Interviewer: The target is a thioesterase from Sphingomonadaceae.

Target sequence: MGLKDDPARLLRDRYPMRFTTRILYSDMDAFRHLNNGATGRYLEEGRADLNMTVFGEDCMIDPPGGLQLLFATVTIDFIKQAHYPGTVEIATGLTRIGGSSYIIAQAAFQHDVCFALGEAVMVKAIDGRPKALTDDEKARMEGLSIG

Starting binder sequence: PKISRKELRQGDKTLIVEVEVPDPDTVTLTGRHGSRSGTFRLPAERMIEGGDPGEPLLMYLRSLVEDFLIDARDFPDDALRALVEQFDLDEILN

Co-folded model of the target and the binder:
């Protein structure tokens, strides 16, 4: 059961957050395709945007009060190839808001074609221990749910 | 659906790797180390690119370890290659 088996995951308009990046020549593999590490890094940038929106910009650089945003699992469904030159658009949103956890879902597009899907389970922690999401954090997350 | 599981031990660290073919068009690669796991699902045709299915599998496994299972970076590349060689990919993909 893969992420692409939910057709809604392939729809750009379902995702509230987007960013666009240029493909670098160094991002190509030996087969002249966008390498899978580059795809992972683009998806990571999208997750960073979401985390900074919810927890503040400092959560990535100088997290306050022992805050950690821990990454428990990741899934990437590689669907099609992407090619240099060009741009990639990463679409990002939430599919679940738990007590101390949340699930980020993502799609990567080139020329309106989805070439990869991502999903990551995140856990909010303080000093290495799971900590409940605050009401304010949950409220900000509600605005970032995939619709 | 065919599933093959192998593990690599280095001291007190264990990397568990599963390769699954849930349908004829899909290969699923899962790595587990400690409390982290990562899964790549990819078109089966990517496993036969270049004629040697071990090389694409190693490429995806290396990326999975380096980018998502960073605590597993202690496993050297020749160990990852030896692990990949334990899979009978002709049997799994057919």

All structures and binding outcomes here come from computation rather than measurement. What does T39S do to the starting binder?

Designer: It is expected to bind about equally well, so the starting design remains the reference. Position 39 lies in the binder's fourth strand, and its backbone hydrogen-bonds to the backbones of target V74 and I76. Serine keeps those bonds and loses only threonine's contact with target T75, which appears to matter little.

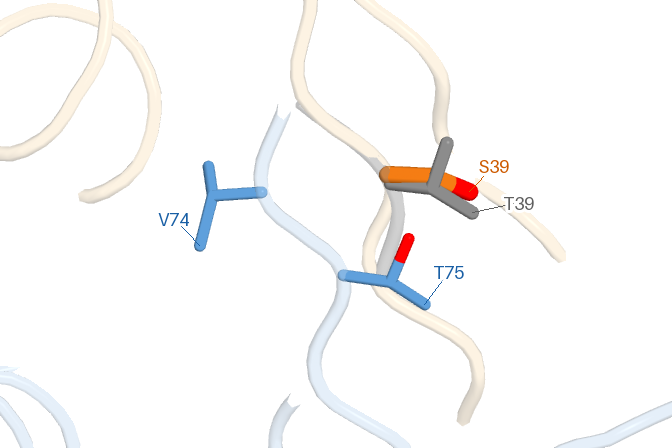
T39S beside target V74 and T75, with the old side chain in gray, the new one in orange and target residues in blue. Each close-up shows one of several predicted models, with close polar atoms joined by dashes; only those that persist from model to model count as bonds in the text.

Interviewer: What about F68G, in a binder loop?

Designer: This candidate is expected to be a far stronger binder and becomes the reference. Phenylalanine rests against target F71, V74 and I76, while glycine makes no lasting contact. Elsewhere, binder R36 gains contact with target F71, including a hydrogen bond to its backbone, and binder R46 bonds to target N36 as binder Y60 and S63 let go of it. The bulky ring may have kept the binder from settling into a better position.

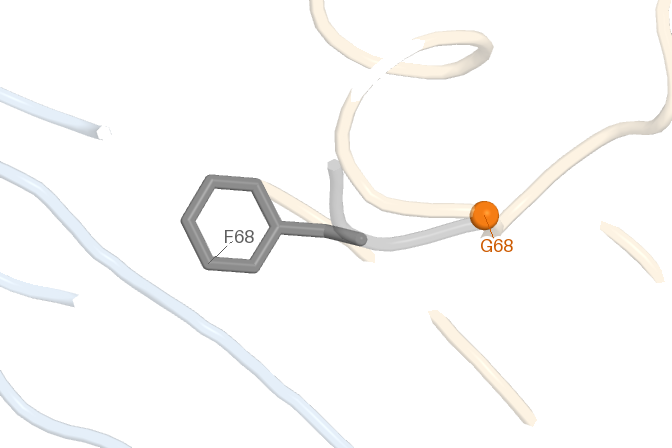
F68G, with the old binder laid onto the new pose and no target residue near enough to draw.

Interviewer: How does F40L fare in the fourth strand?

Designer: A far weaker binder is expected, so F40 stays. The phenylalanine lies against target N36, I76 and F78. Leucine keeps I76 and F78 but misses N36, and binder R36 loses its hold on target F71. Being hydrophobic does not seem to be enough here.

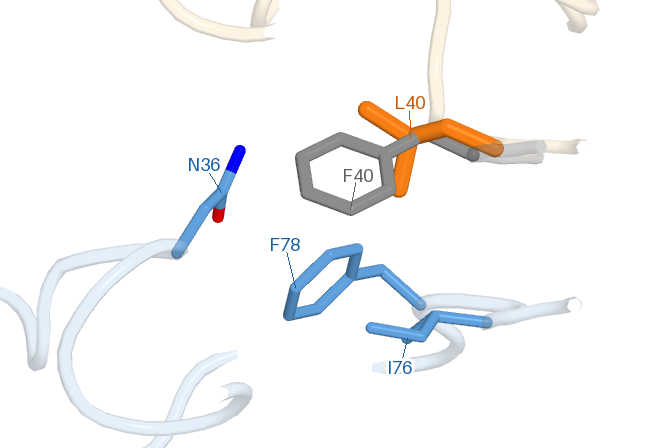
F40L with target N36, I76 and F78.

Interviewer: And R36T, earlier in that strand?

Designer: The prediction is a weaker binder, and arginine is retained. Threonine still meets target F71 but lacks arginine's hydrogen bond to its backbone, and binder D67 loses contact with F71 too. A short, branched side chain may support this end of the interface less well.

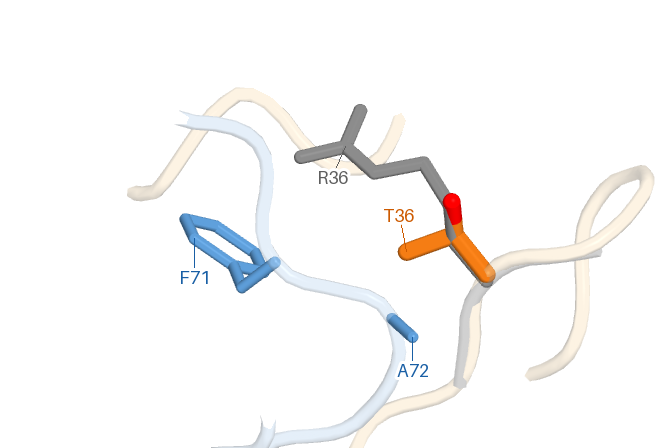
R36T with target F71 and A72.

Interviewer: What happens with a charge at position 40, as in F40D?

Designer: It is expected to be a weaker binder than the reference and is set aside. Aspartate touches target F78 but loses N36 and I76. Both replacements suggest that the broad aromatic ring fits this surface best, although the contacts do not explain why aspartate costs less than leucine.

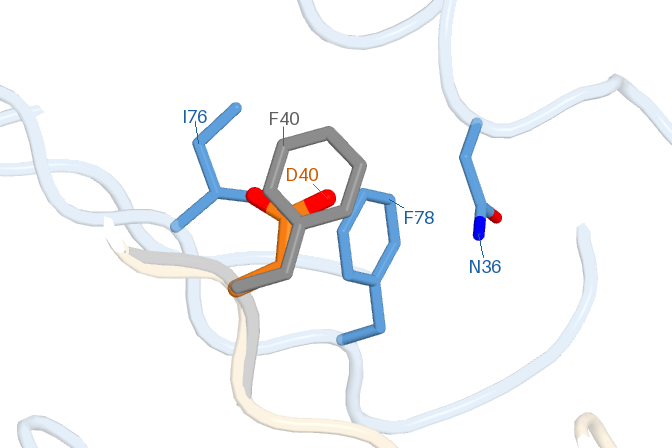
F40D with target N36, I76 and F78.

Interviewer: What does D67L do in the binder's second helix?

Designer: It gives what is expected to be a stronger binder, so the reference now carries F68G/D67L. Both side chains contact target F71, and a nonpolar leucine plausibly suits that aromatic ring better than a carboxylate, which prefers water. Binder R41 also loses a contact with target G2, without cancelling the gain.

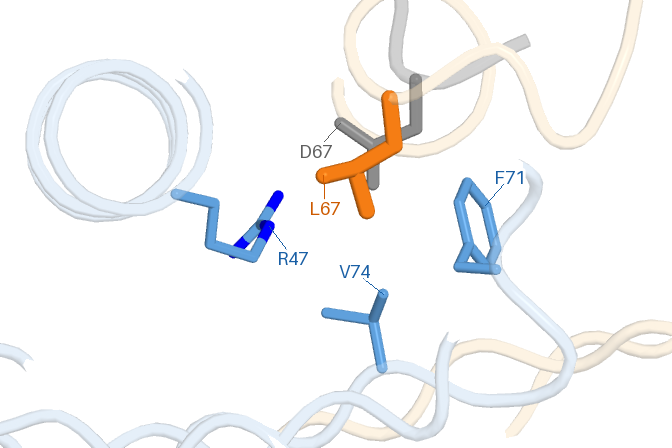
D67L with target R47, F71 and V74.

Interviewer: And its neighbor, with E66D?

Designer: Predicted binding is about the same, and E66 stays. Either acid forms a salt bridge with target R41, so this pairing appears to tolerate a shorter side chain.

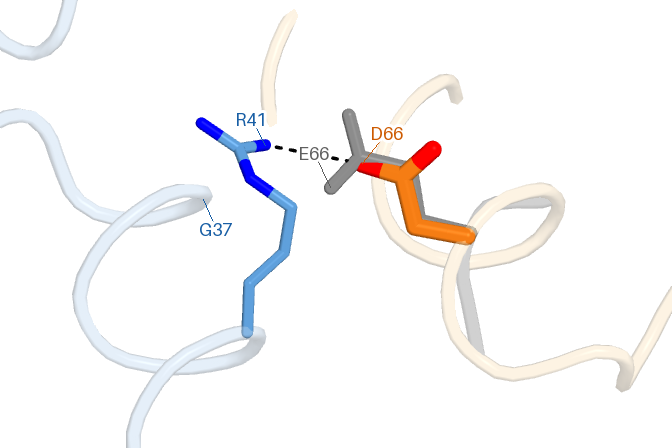
E66D with target G37 and R41.

Interviewer: How about R46M, in the binder's first helix?

Designer: This is expected to be a comparable binder, leaving the reference unchanged. Arginine lies against target F78 and hydrogen-bonds to target N36 and the backbone of K80. Methionine gives up those bonds but fits against target F78, K80 and Q81, while binder E49 gains a hydrogen bond to Q81 and no longer sits near the like charge of target D29. The gains and losses may balance.

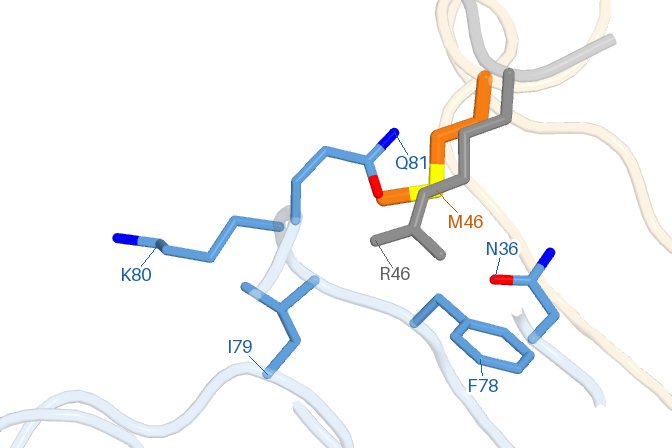
R46M with target N36, F78, I79, K80 and Q81.

Interviewer: Back in the binder's fourth strand, what comes of R41G?

Designer: A weaker binder is expected, so the substitution is dropped. Glycine preserves the backbone hydrogen bonds to target I76 and F78, but it cannot lie against target D77 or form arginine's salt bridge with it. That loss probably contributes, and glycine's flexibility may also loosen the strand.

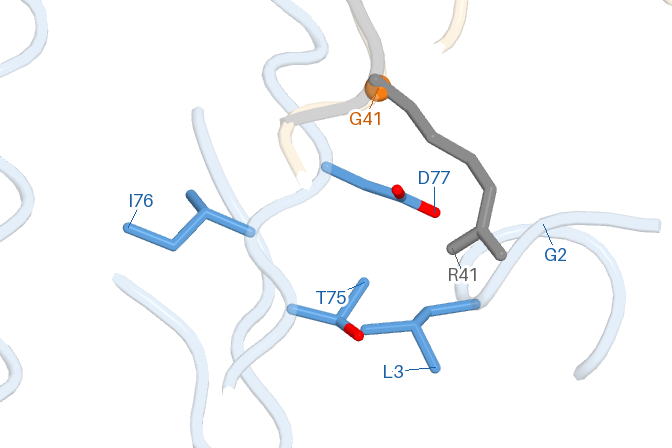
Binder R41G with target G2, L3, T75, I76 and D77.

Interviewer: Where does R46L come out?

Designer: It is expected to be a weaker binder, and R46 remains. Leucine reaches only target Q81, giving up the hydrogen bonds to N36 and K80 and the contact with F78. Methionine loses the same bonds without a penalty, so leucine's failure to cover F78 and K80 is the likelier cause.

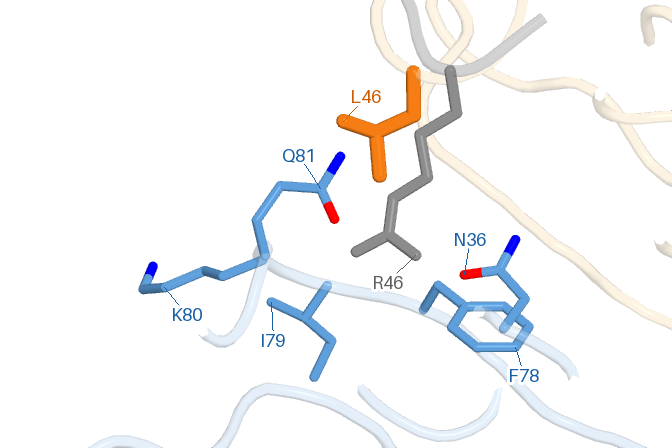
R46L with target N36, F78, I79, K80 and Q81.

Interviewer: And an aromatic ring there, R46F?

Designer: Expected binding is level with the reference, which keeps its arginine. Like methionine, phenylalanine trades the hydrogen bonds for contact across target F78, K80 and Q81. Binder E49 also gains hydrogen bonds to target H33 and Q81. This supports the idea that position 46 needs to reach F78 and K80, and that different chemistries can serve.

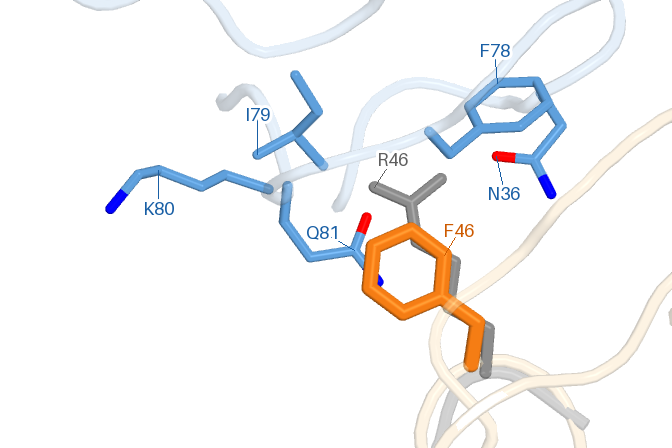
R46F with target N36, F78, I79, K80 and Q81.

Interviewer: What does R36M do?

Designer: It is expected to be neither a stronger nor a weaker binder, so R36 stays. Methionine keeps the contact with target F71 without bonding to its backbone. The missing bond alone is therefore unlikely to explain the threonine result. A long, flexible side chain may matter more, though the two candidates come from different references.

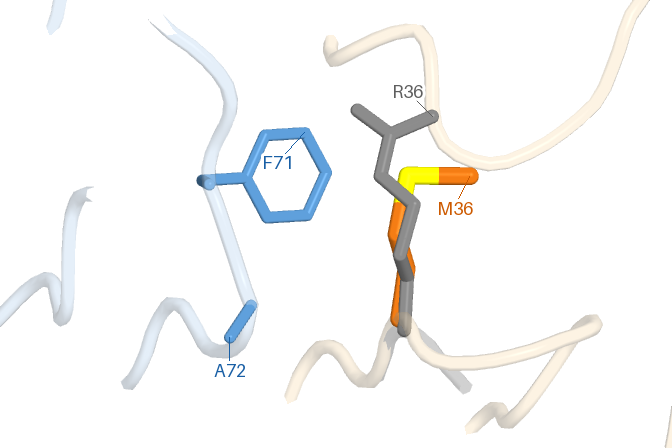
R36M with target F71 and A72.

Interviewer: What about S35R, in the loop just before that strand?

Designer: Little change in binding is predicted, and serine is kept. Both side chains only graze target A72, so the added length and charge seem to find no partner.

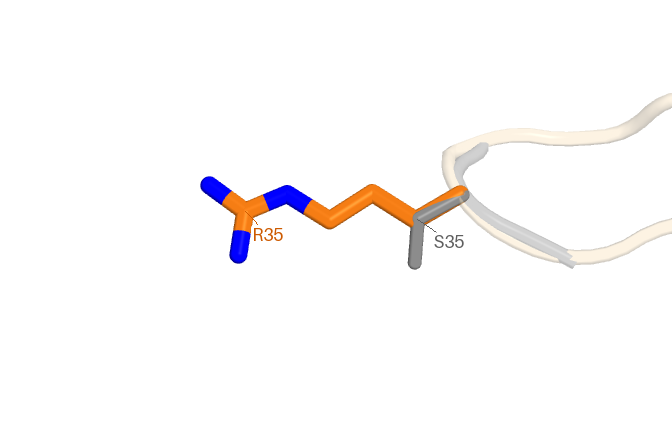
S35R, with no target residue near enough to draw.

Interviewer: How does the binder respond to R41L?

Designer: It is expected to become a far weaker binder, so arginine stays. Leucine loses the salt bridge and contact with target D77, as well as the backbone hydrogen bond to I76, keeping only the pairing with F78. Binder F40 also parts from target N36. This wider disturbance may explain why leucine fares worse than glycine, which leaves the backbone pairing intact.

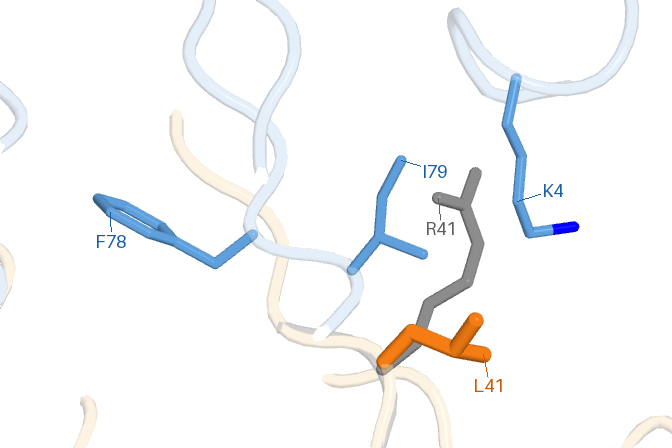
Binder R41L with target K4, F78 and I79, the old binder laid onto the new pose.

Interviewer: And S37Y, in the same strand?

Designer: The expectation is a weaker binder, and the reference holds. Tyrosine keeps serine's backbone hydrogen bonds to target A72 and V74 and adds a contact with T73, while binder R41 regains target G2. These contacts do not account for the decline.

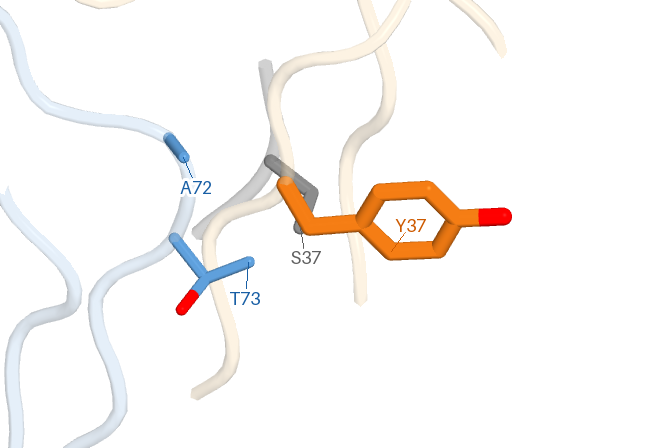
S37Y with target A72 and T73.

Interviewer: One position along, what does G38I give?

Designer: This candidate is expected to be a stronger binder and takes over as the reference. Glycine only brushes target V74, whereas isoleucine rests against target F71. Binder L67 shifts from F71 to G40 and R41 in a target helix. The gain may come from covering more surface with nonpolar side chains, and from isoleucine's preference for strands.

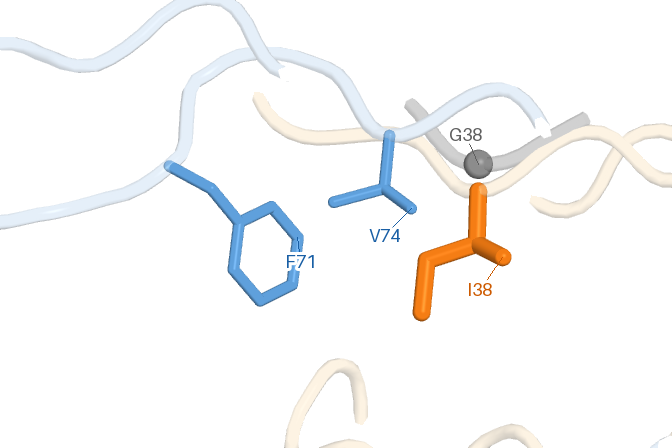
G38I with target F71 and V74.

Interviewer: What if that side chain grows, with I38F?

Designer: A similar binder is expected, so isoleucine is carried forward. Phenylalanine keeps target F71 and extends to V74 and I76, with no clear benefit. Either hydrophobic side chain seems to fill the space adequately.

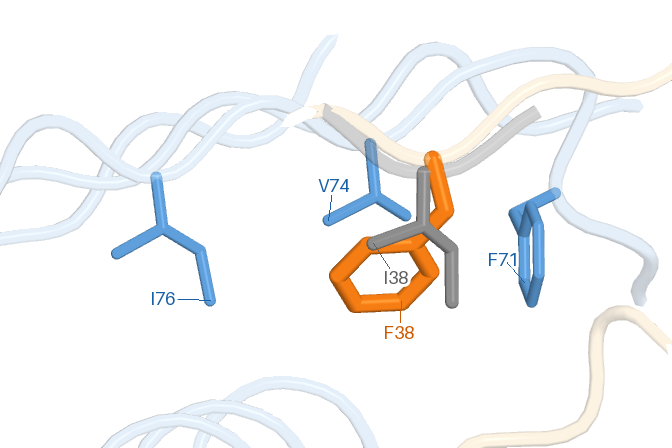
I38F with target F71, V74 and I76.

Interviewer: And E66A, in the second helix?

Designer: Binding is predicted to stay about level, and the reference keeps E66. Glutamate lies against target R41 and forms a salt bridge with it, while alanine merely skims target E44. Together with E66D, this suggests that the salt bridge adds little overall, perhaps because water competes for both charges.

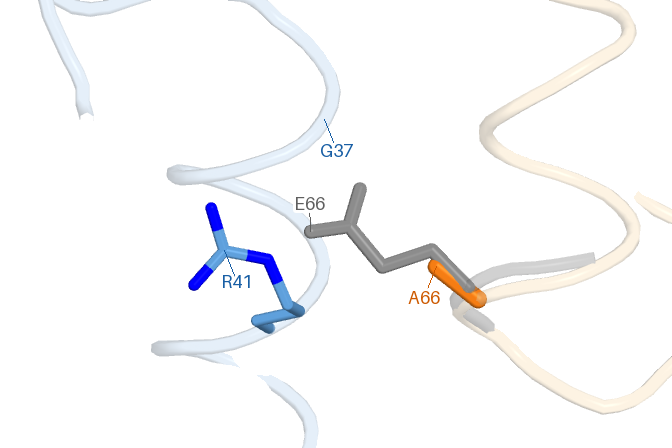
E66A with target G37 and R41.

Interviewer: Which design is best overall?

Designer: The one carrying G38I/D67L/F68G. It is expected to be a far stronger binder than the start, and its interface is modelled with confidence.

Its sequence: PKISRKELRQGDKTLIVEVEVPDPDTVTLTGRHGSRSITFRLPAERMIEGGDPGEPLLMYLRSLVELGLIDARDFPDDALRALVEQFDLDEILN

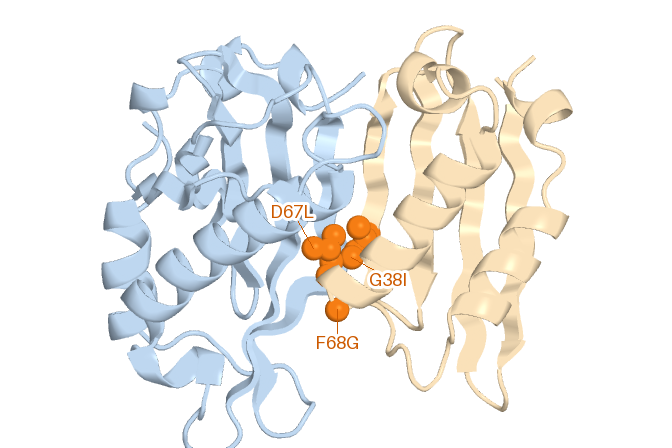
The whole final complex, with the target in pale blue, the binder in pale orange and the G38I/D67L/F68G substitutions as orange spheres.

Interviewer: What does this target want from a binder?

Designer: The predictions favor a binder strand that pairs with the target's strand from A72 to F78, through the backbones of binder positions 37, 39 and 41. Along it, they prefer serine to tyrosine at 37, accept serine or threonine at 39, and favor arginine at 41, beside target D77.

On the side of target F78, they favor phenylalanine at binder position 40, and a side chain at 46 that reaches both F78 and K80, such as arginine, methionine or phenylalanine. Around target F71, they favor a long side chain at binder position 36 and a hydrophobic one at 38, along with leucine at 67 and glycine at 68. Binder positions 35 and 66 tolerate the substitutions tried.

The predictions argue against phenylalanine at binder position 68, threonine at 36, leucine or aspartate at 40, glycine or leucine at 41, and leucine at 46. Added contact is no guarantee of better predicted binding, and nonpolar bulk is favored only where it fits and leaves the strand pairing intact.